Engineer: A leucine ringed by side chains from two binder helices marks this site, near the C-terminus of the target, tRNA-specific adenosine deaminase from Haemophilus influenzae.

The target sequence is: MDAAKVRSEFDEKMMRYALELADKAEALGEIPVGAVLVDDARNIIGEGWNLSIVQSDPTAHAEIIALRNGAKNIQNYRLLNSTLYVTLEPCTMCAGAILHSRIKRLVFGASDYKTGAIGSRFHFFDDYKMNHTLEVTSGVLAEECSQKLSTFFQKRREEKKIEKALLKSLSDK

The starting 88-residue minibinder is: SLLHLLQALSVNPPPYSSMSPEQRRIYEMVMDAIRLLRVMERAVRKERARRRAAGRGGPAEEAELQRRIRRMTRRAFAEFGREQAAKQ

The two are predicted to dock like this:
């Protein structure tokens, strides 16, 4: 099996792991985005999922949580030779954090046409002069990643309808 | 609260991909229950806030709201049970 096929299979395995982390976010009522940070020996060194509501922290995106946990785990904020897997294309905030973390490679699943900074809404890395090379791989399990978000927002719309009916039944006018 | 208990039980499930079909059915039922409880909590919080903002947050009005909450809760769980049975 050649090296490109081995890497592709490992990328899918890690993205499935990130999708399982996204389920933790969904259970908490968060947008289901998950991230996993892997070192050059293929060890998971950091995990993250969306915690913005739970932590009352507008910066608590899956990517930020995974980078922080990985940095704590290895006791170094420079995450050299690591790869970050995330189920959704990073926004501009997370793209900036990725640059500061000095990771070697970014892998993402679904594109984010509203806020994605890695080629969808913005092209963050085209306008930034880097002292190091960052490799980007997109579209890993893209349909599965996209479907998880679509299903979540469909359920959120159904919940809003139920909430409106319940609020009406509670109202004394 | 029941919501907090159900959320605590759901924080570390086995991976969804490793679940049997029966385990997935139970997990999905628990998740649906958590979503319903979360929606109910939001509706109660909004109505209580609306009453207080309008000067209608006194003890008699809170007692009346509690009666409506109990009725709403009974109806919501009855409907939830029927929906879960229909999925069998």
């Amino acid at each position: 099996m050649d090296a490109a096929k081995v890497r592709s299979e490992f990328d899918e395995k890690m993205m499935r792991y990130a999708l399982e982390l996204a389920d933790k976010a969904e259970a908490l009522g968060e947008i289901p985005v998950g991230a996993v940070l892997v070192d050059d020996a293929r060890n998971i060194i950091g995990e993250g999922w969306n915690l913005s509501i739970v932590q009352s922290d507008p910066t608590a995106h899956a990517e930020i949580i995974a980078l922080r946990n990985g940095a704590k785990n290895i006791q170094n904020y420079r995450l050299l030779n690591s790869t970050l897997y995330v189920t959704l294309e990073p926004c501009t905030m997370c793209a900036g954090a990725i640059l500061h973390s000095r990771i070697k490679r970014l892998v993402f699943g679904a594109s984010d046409y509203k806020t994605g900074a890695i080629g969808s809404r913005f092209h963050f890395f085209d306008d930034y002069k880097m002292n190091h090379t960052l490799e980007v791989t997109s579209g890993v399990l893209a349909e599965e990643c996209s479907q998880k978000l679509s299903t979540f927002f469909q359920k959120r719309r159904e919940e809003k309808k139920i909430e409106k009916a319940l609020l009406k039944s509670l109202s004394d006018k | 609260s029941l919501l907090h208990l159900l959320q605590a039980l759901s924080v570390n499930p086995p991976p969804y991909s490793s679940m049997s079909p029966e385990q997935r059915r139970i997990y999905e039922m628990v998740m649906d229950a958590i979503r319903l409880l979360r929606v109910m909590e939001r509706a109660v919080r909004k109505e209580r806030a609306r009453r207080r903002a309008a000067g209608r947050g006194g003890p008699a009005e809170e007692a009346e709201l509690q009666r409506r909450i109990r009725r709403m809760t009974r109806r919501a769980f009855a409907e939830f049970g029927r929906e879960q049975a229909a999925k069998q």

Analyst: That is target Leu170. Every structure and binding outcome here is computed, and none is measured.

Engineer: How does the first round, with binder substitutions M19Q and I34R, compare with the start?

Analyst: Neither Met19, in a loop, nor Ile34, in helix 2, steadily touches the target. The variant falls short in predicted affinity. Arg34 hydrogen-bonds to the backbone of target Ala27, but polar links to target Lys24 and Asp172 disappear. Either substitution could be responsible, and the start remains the parent sequence.

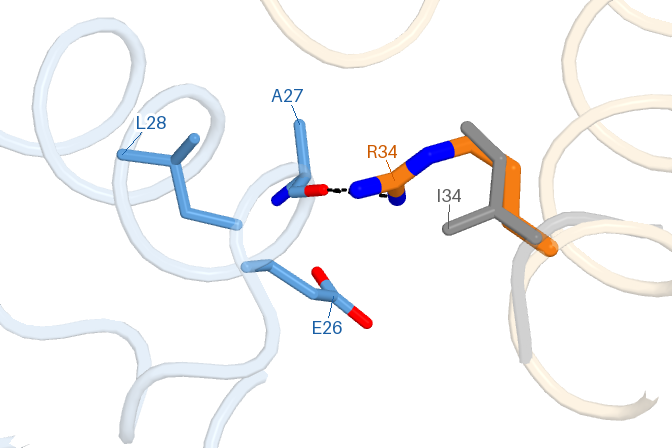
I34R is shown with the old side chain gray, the new one orange, and target Glu26, Ala27 and Leu28 blue. In every panel, a dashed line is a polar contact in that particular model; the discussion ignores those that don't recur across predictions.

Engineer: Does Q23E improve affinity?

Analyst: Binder Gln23, in helix 2, has no lasting target contact, and modelled affinity is steady. Glutamate finds no partner either, which probably explains why the added charge matters little.

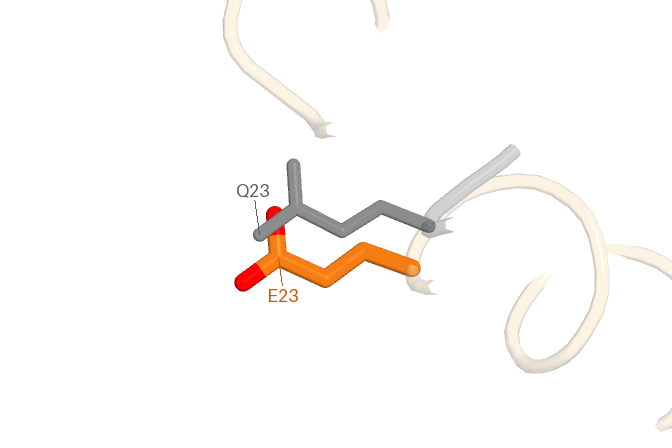
Q23E appears with no target residue close enough to draw.

Engineer: R35E: keep or toss?

Analyst: Binder Arg35, in helix 2, forms a salt bridge with target Glu26 and rests against target Lys155 and Glu159. Toss it; predicted binding is far worse. Glutamate loses that bridge and puts negative charge beside Glu159, likely turning attraction into repulsion.

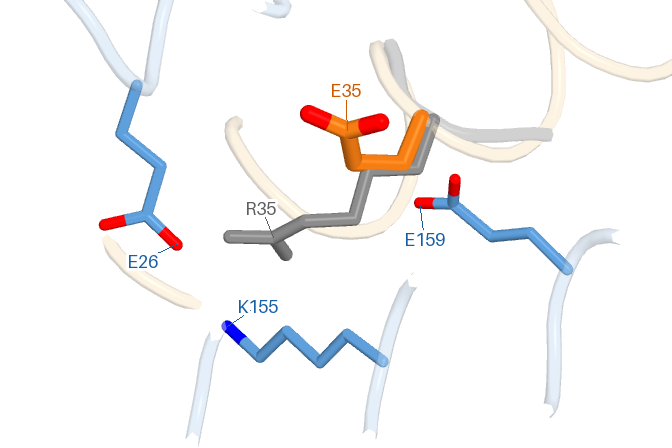
R35E is shown with target Glu26, Lys155 and Glu159.

Engineer: Would I regret ordering Q7A?

Analyst: Binder Gln7, in helix 1, only grazes target Ala27 and Leu28. You shouldn't, as expected binding is unchanged. Alanine makes no steady contact, suggesting that glutamine contributes little in this design.

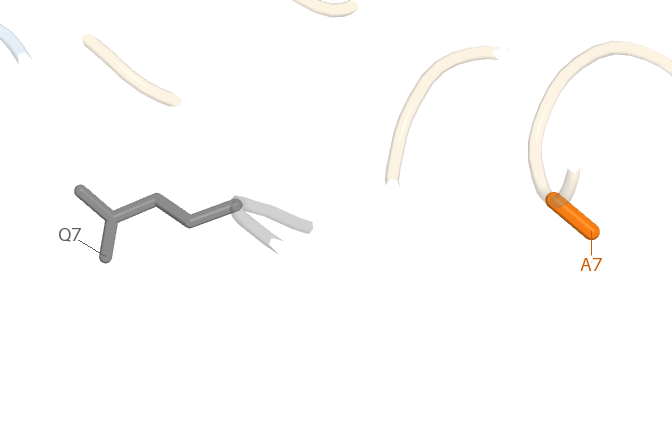
Q7A is shown with the old binder laid onto the new pose and no target residue nearby.

Engineer: How does V39M with R68T compare with the parent sequence?

Analyst: Binder Val39, in helix 2, lies against target Glu159, Ile162 and Glu163. Binder Arg68, in helix 3, touches target Leu170 and hydrogen-bonds to the backbone of neighbouring Ser169 and Ser171. The pair is predicted to bind less well. Methionine loses the Glu163 contact, while threonine keeps Leu170 but loses the hydrogen bonds. Methionine's bulk or threonine's short reach could be the cause.

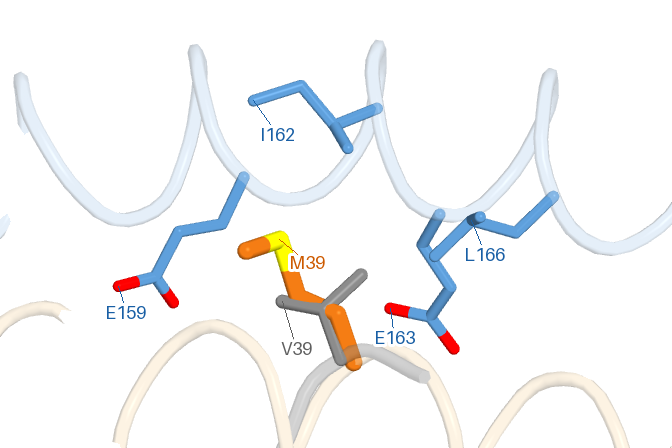
V39M is shown with target Glu159, Ile162, Glu163 and Leu166.

Engineer: Does A49R raise affinity?

Analyst: Binder Ala49, in helix 2, lacks a steady target contact. Computed affinity holds level. Even the longer arginine engages nothing on the target, so the position seems to lie outside the interface.

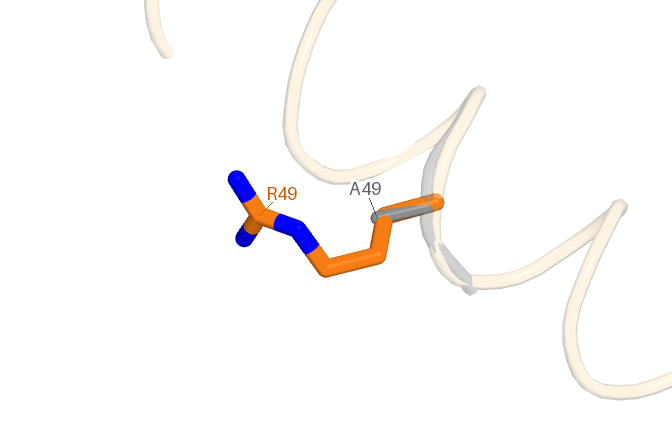
A49R appears with no target residue in range.

Engineer: S10A with V39A: keep or toss?

Analyst: Binder Ser10, in helix 1, brushes target Ala27, and Val39 still meets target Glu159, Ile162 and Glu163. Keep them; predicted binding improves, and this becomes the parent sequence. Ala10 remains marginal, Ala39 retains Ile162 and Glu163, and binder Arg38 gains a salt bridge to Glu159. A smaller residue at 39 may let the helices settle together, though neither substitution is tested alone.

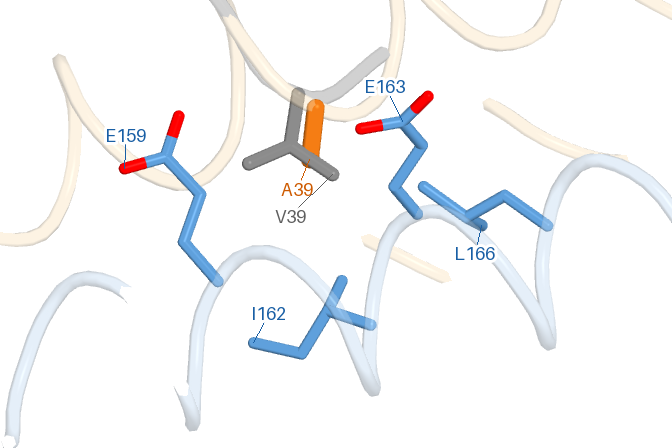
V39A is shown with target Glu159, Ile162, Glu163 and Leu166.

Engineer: Is I34V something I'd regret ordering?

Analyst: Binder Ile34 only skims target Ala27. There is little to regret, with modelled binding unchanged. Valine skims it too, so the missing methyl group appears dispensable.

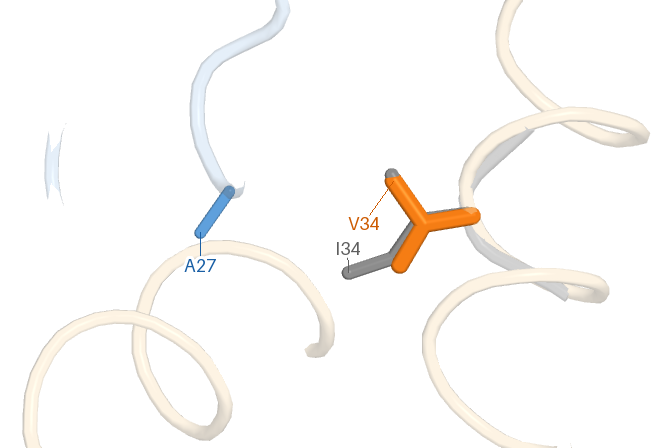
I34V is shown beside target Ala27.

Engineer: How does Y16K compare with the parent sequence?

Analyst: Binder Tyr16, in the loop after helix 1, hardly reaches target Asp23. The variant outperforms the parent sequence in predicted affinity and replaces it. Lys16 lies against Asp23 and forms a salt bridge with it, despite target Lys148 nearby. A flexible, positive side chain plausibly suits this acidic spot better than a ring.

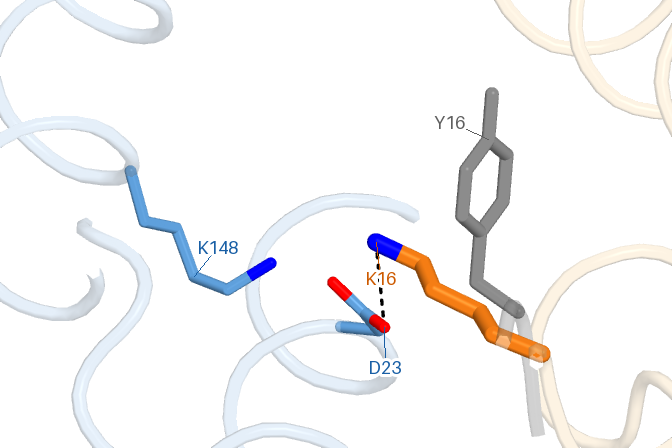
Y16K is shown with target Asp23 and Lys148.

Engineer: Does P15G strengthen binding?

Analyst: Binder Pro15, in the same loop, makes glancing contact with target Glu20. Expected affinity stays about the same, so proline remains. Glycine has no steady contact, and binder Lys16 loses both its salt bridge and its proximity to target Lys148. Those effects may cancel, or the bridge may not fully explain the previous round.

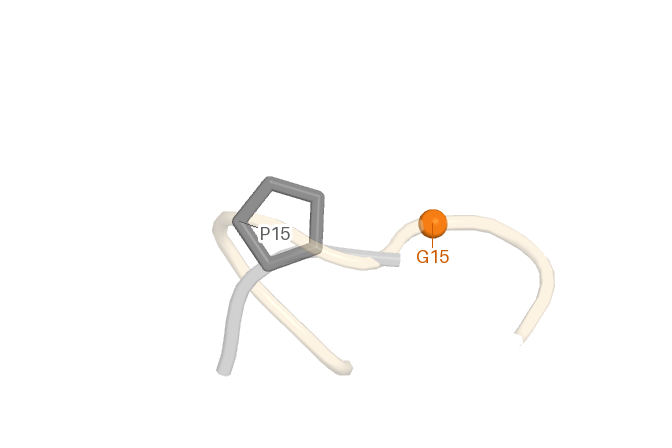
P15G is shown with the old binder laid onto the new pose and no target residue nearby.

Engineer: M31F with A43N: keep or toss?

Analyst: Both sit in helix 2, Met31 against target Glu26 and Ala27, and Ala43 against target Leu166 and Leu167. Toss them; computed binding worsens sharply. Phe31 additionally reaches target Asp23, and Asn43 hydrogen-bonds to the backbone of target Glu163. A polar amide among leucines, or a bulky ring among acids, may cost more than those contacts repay, but this round cannot separate the two.

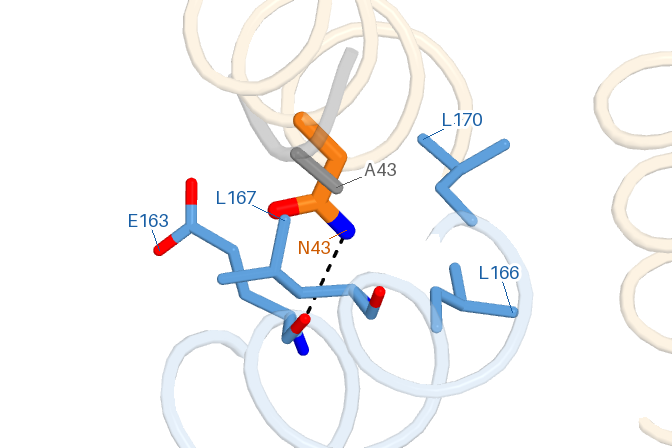
A43N is shown with target Glu163, Leu166, Leu167 and Leu170.

Engineer: Would I regret I34V now that the parent sequence carries Y16K?

Analyst: Binder Ile34 still just brushes target Ala27. Not really; predicted binding is again unchanged. Valine keeps that faint contact, consistent with a position on the rim of the interface.

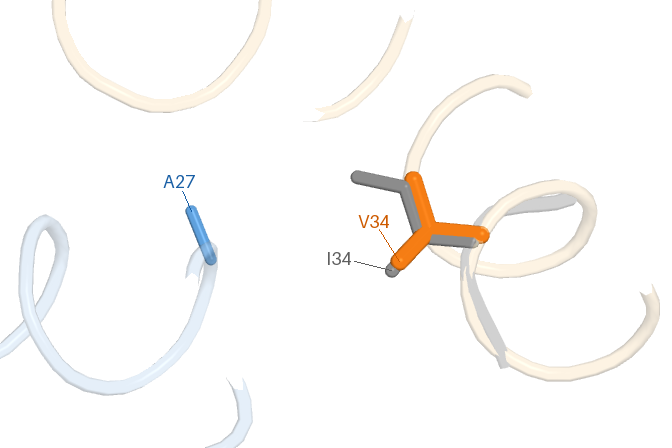
I34V is shown with target Ala27.

Engineer: How does P13A compare in affinity?

Analyst: Binder Pro13 is a loop residue without a steady target contact. The variant is predicted to beat the parent sequence and is carried forward. Alanine has no steady contact either, while binder Pro15 settles against target Glu20 and binder Asn12 loses its hydrogen bond to target Lys24. The contacts don't clearly explain the gain, though removing proline may relax the loop.

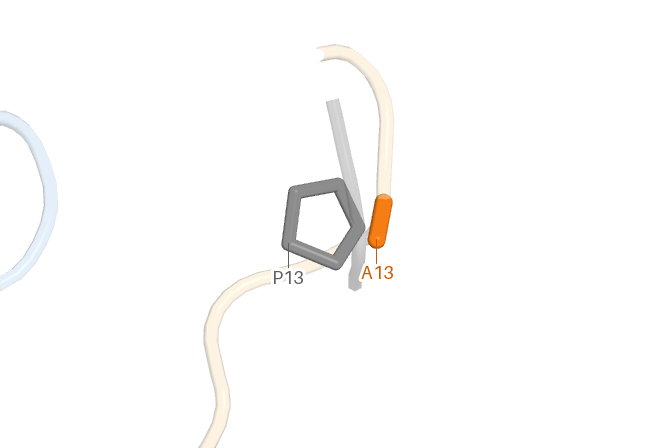
P13A appears with no target residue close enough to draw.

Engineer: Does L5F improve affinity?

Analyst: Binder Leu5, in helix 1, has no lasting contact with the target. Modelled affinity is steady, so leucine stays. Phenylalanine also finds no target partner, which is the likely reason.

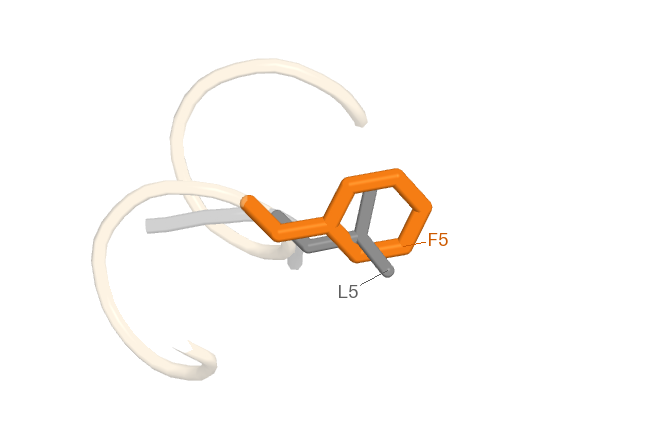
L5F appears with no target residue in range.

Engineer: Which design ranks best overall?

Analyst: The one carrying S10A, P13A, Y16K and V39A, which has a confidently modelled interface and far better predicted binding than the start.

Its sequence is: SLLHLLQALAVNAPPKSSMSPEQRRIYEMVMDAIRLLRAMERAVRKERARRRAAGRGGPAEEAELQRRIRRMTRRAFAEFGREQAAKQ

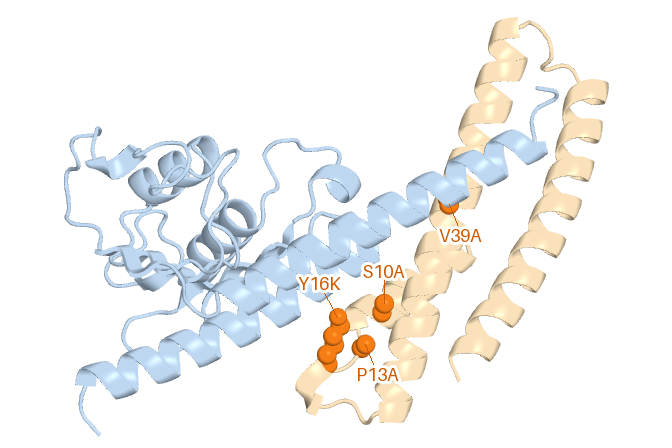
The final complex shows the target pale blue and the binder pale orange, with side chains that differ from the start as orange spheres.

Engineer: What does this target want from a binder?

Analyst: The predictions favor positive side chains facing its acidic residues: binder Lys16 at target Asp23, Arg35 at Glu26, Arg38 at Glu159, and Arg42 and Lys46 at Glu163. They also favor nonpolar cover for target Ile162, Leu166, Leu167 and Leu170, supplied by binder Ala39, Met40, Ala43 and Met72, with binder Arg68 hydrogen-bonding to the target backbone. In the binder loop, alanine is preferred to proline at 13, while positions 5, 23 and 49 seem indifferent to the substitutions tried.

The clearest thing to avoid is negative charge at binder position 35. On the weaker evidence of paired substitutions, the predictions also favor keeping Met31 and Arg68, and avoiding bulk at 39 or polarity at 43.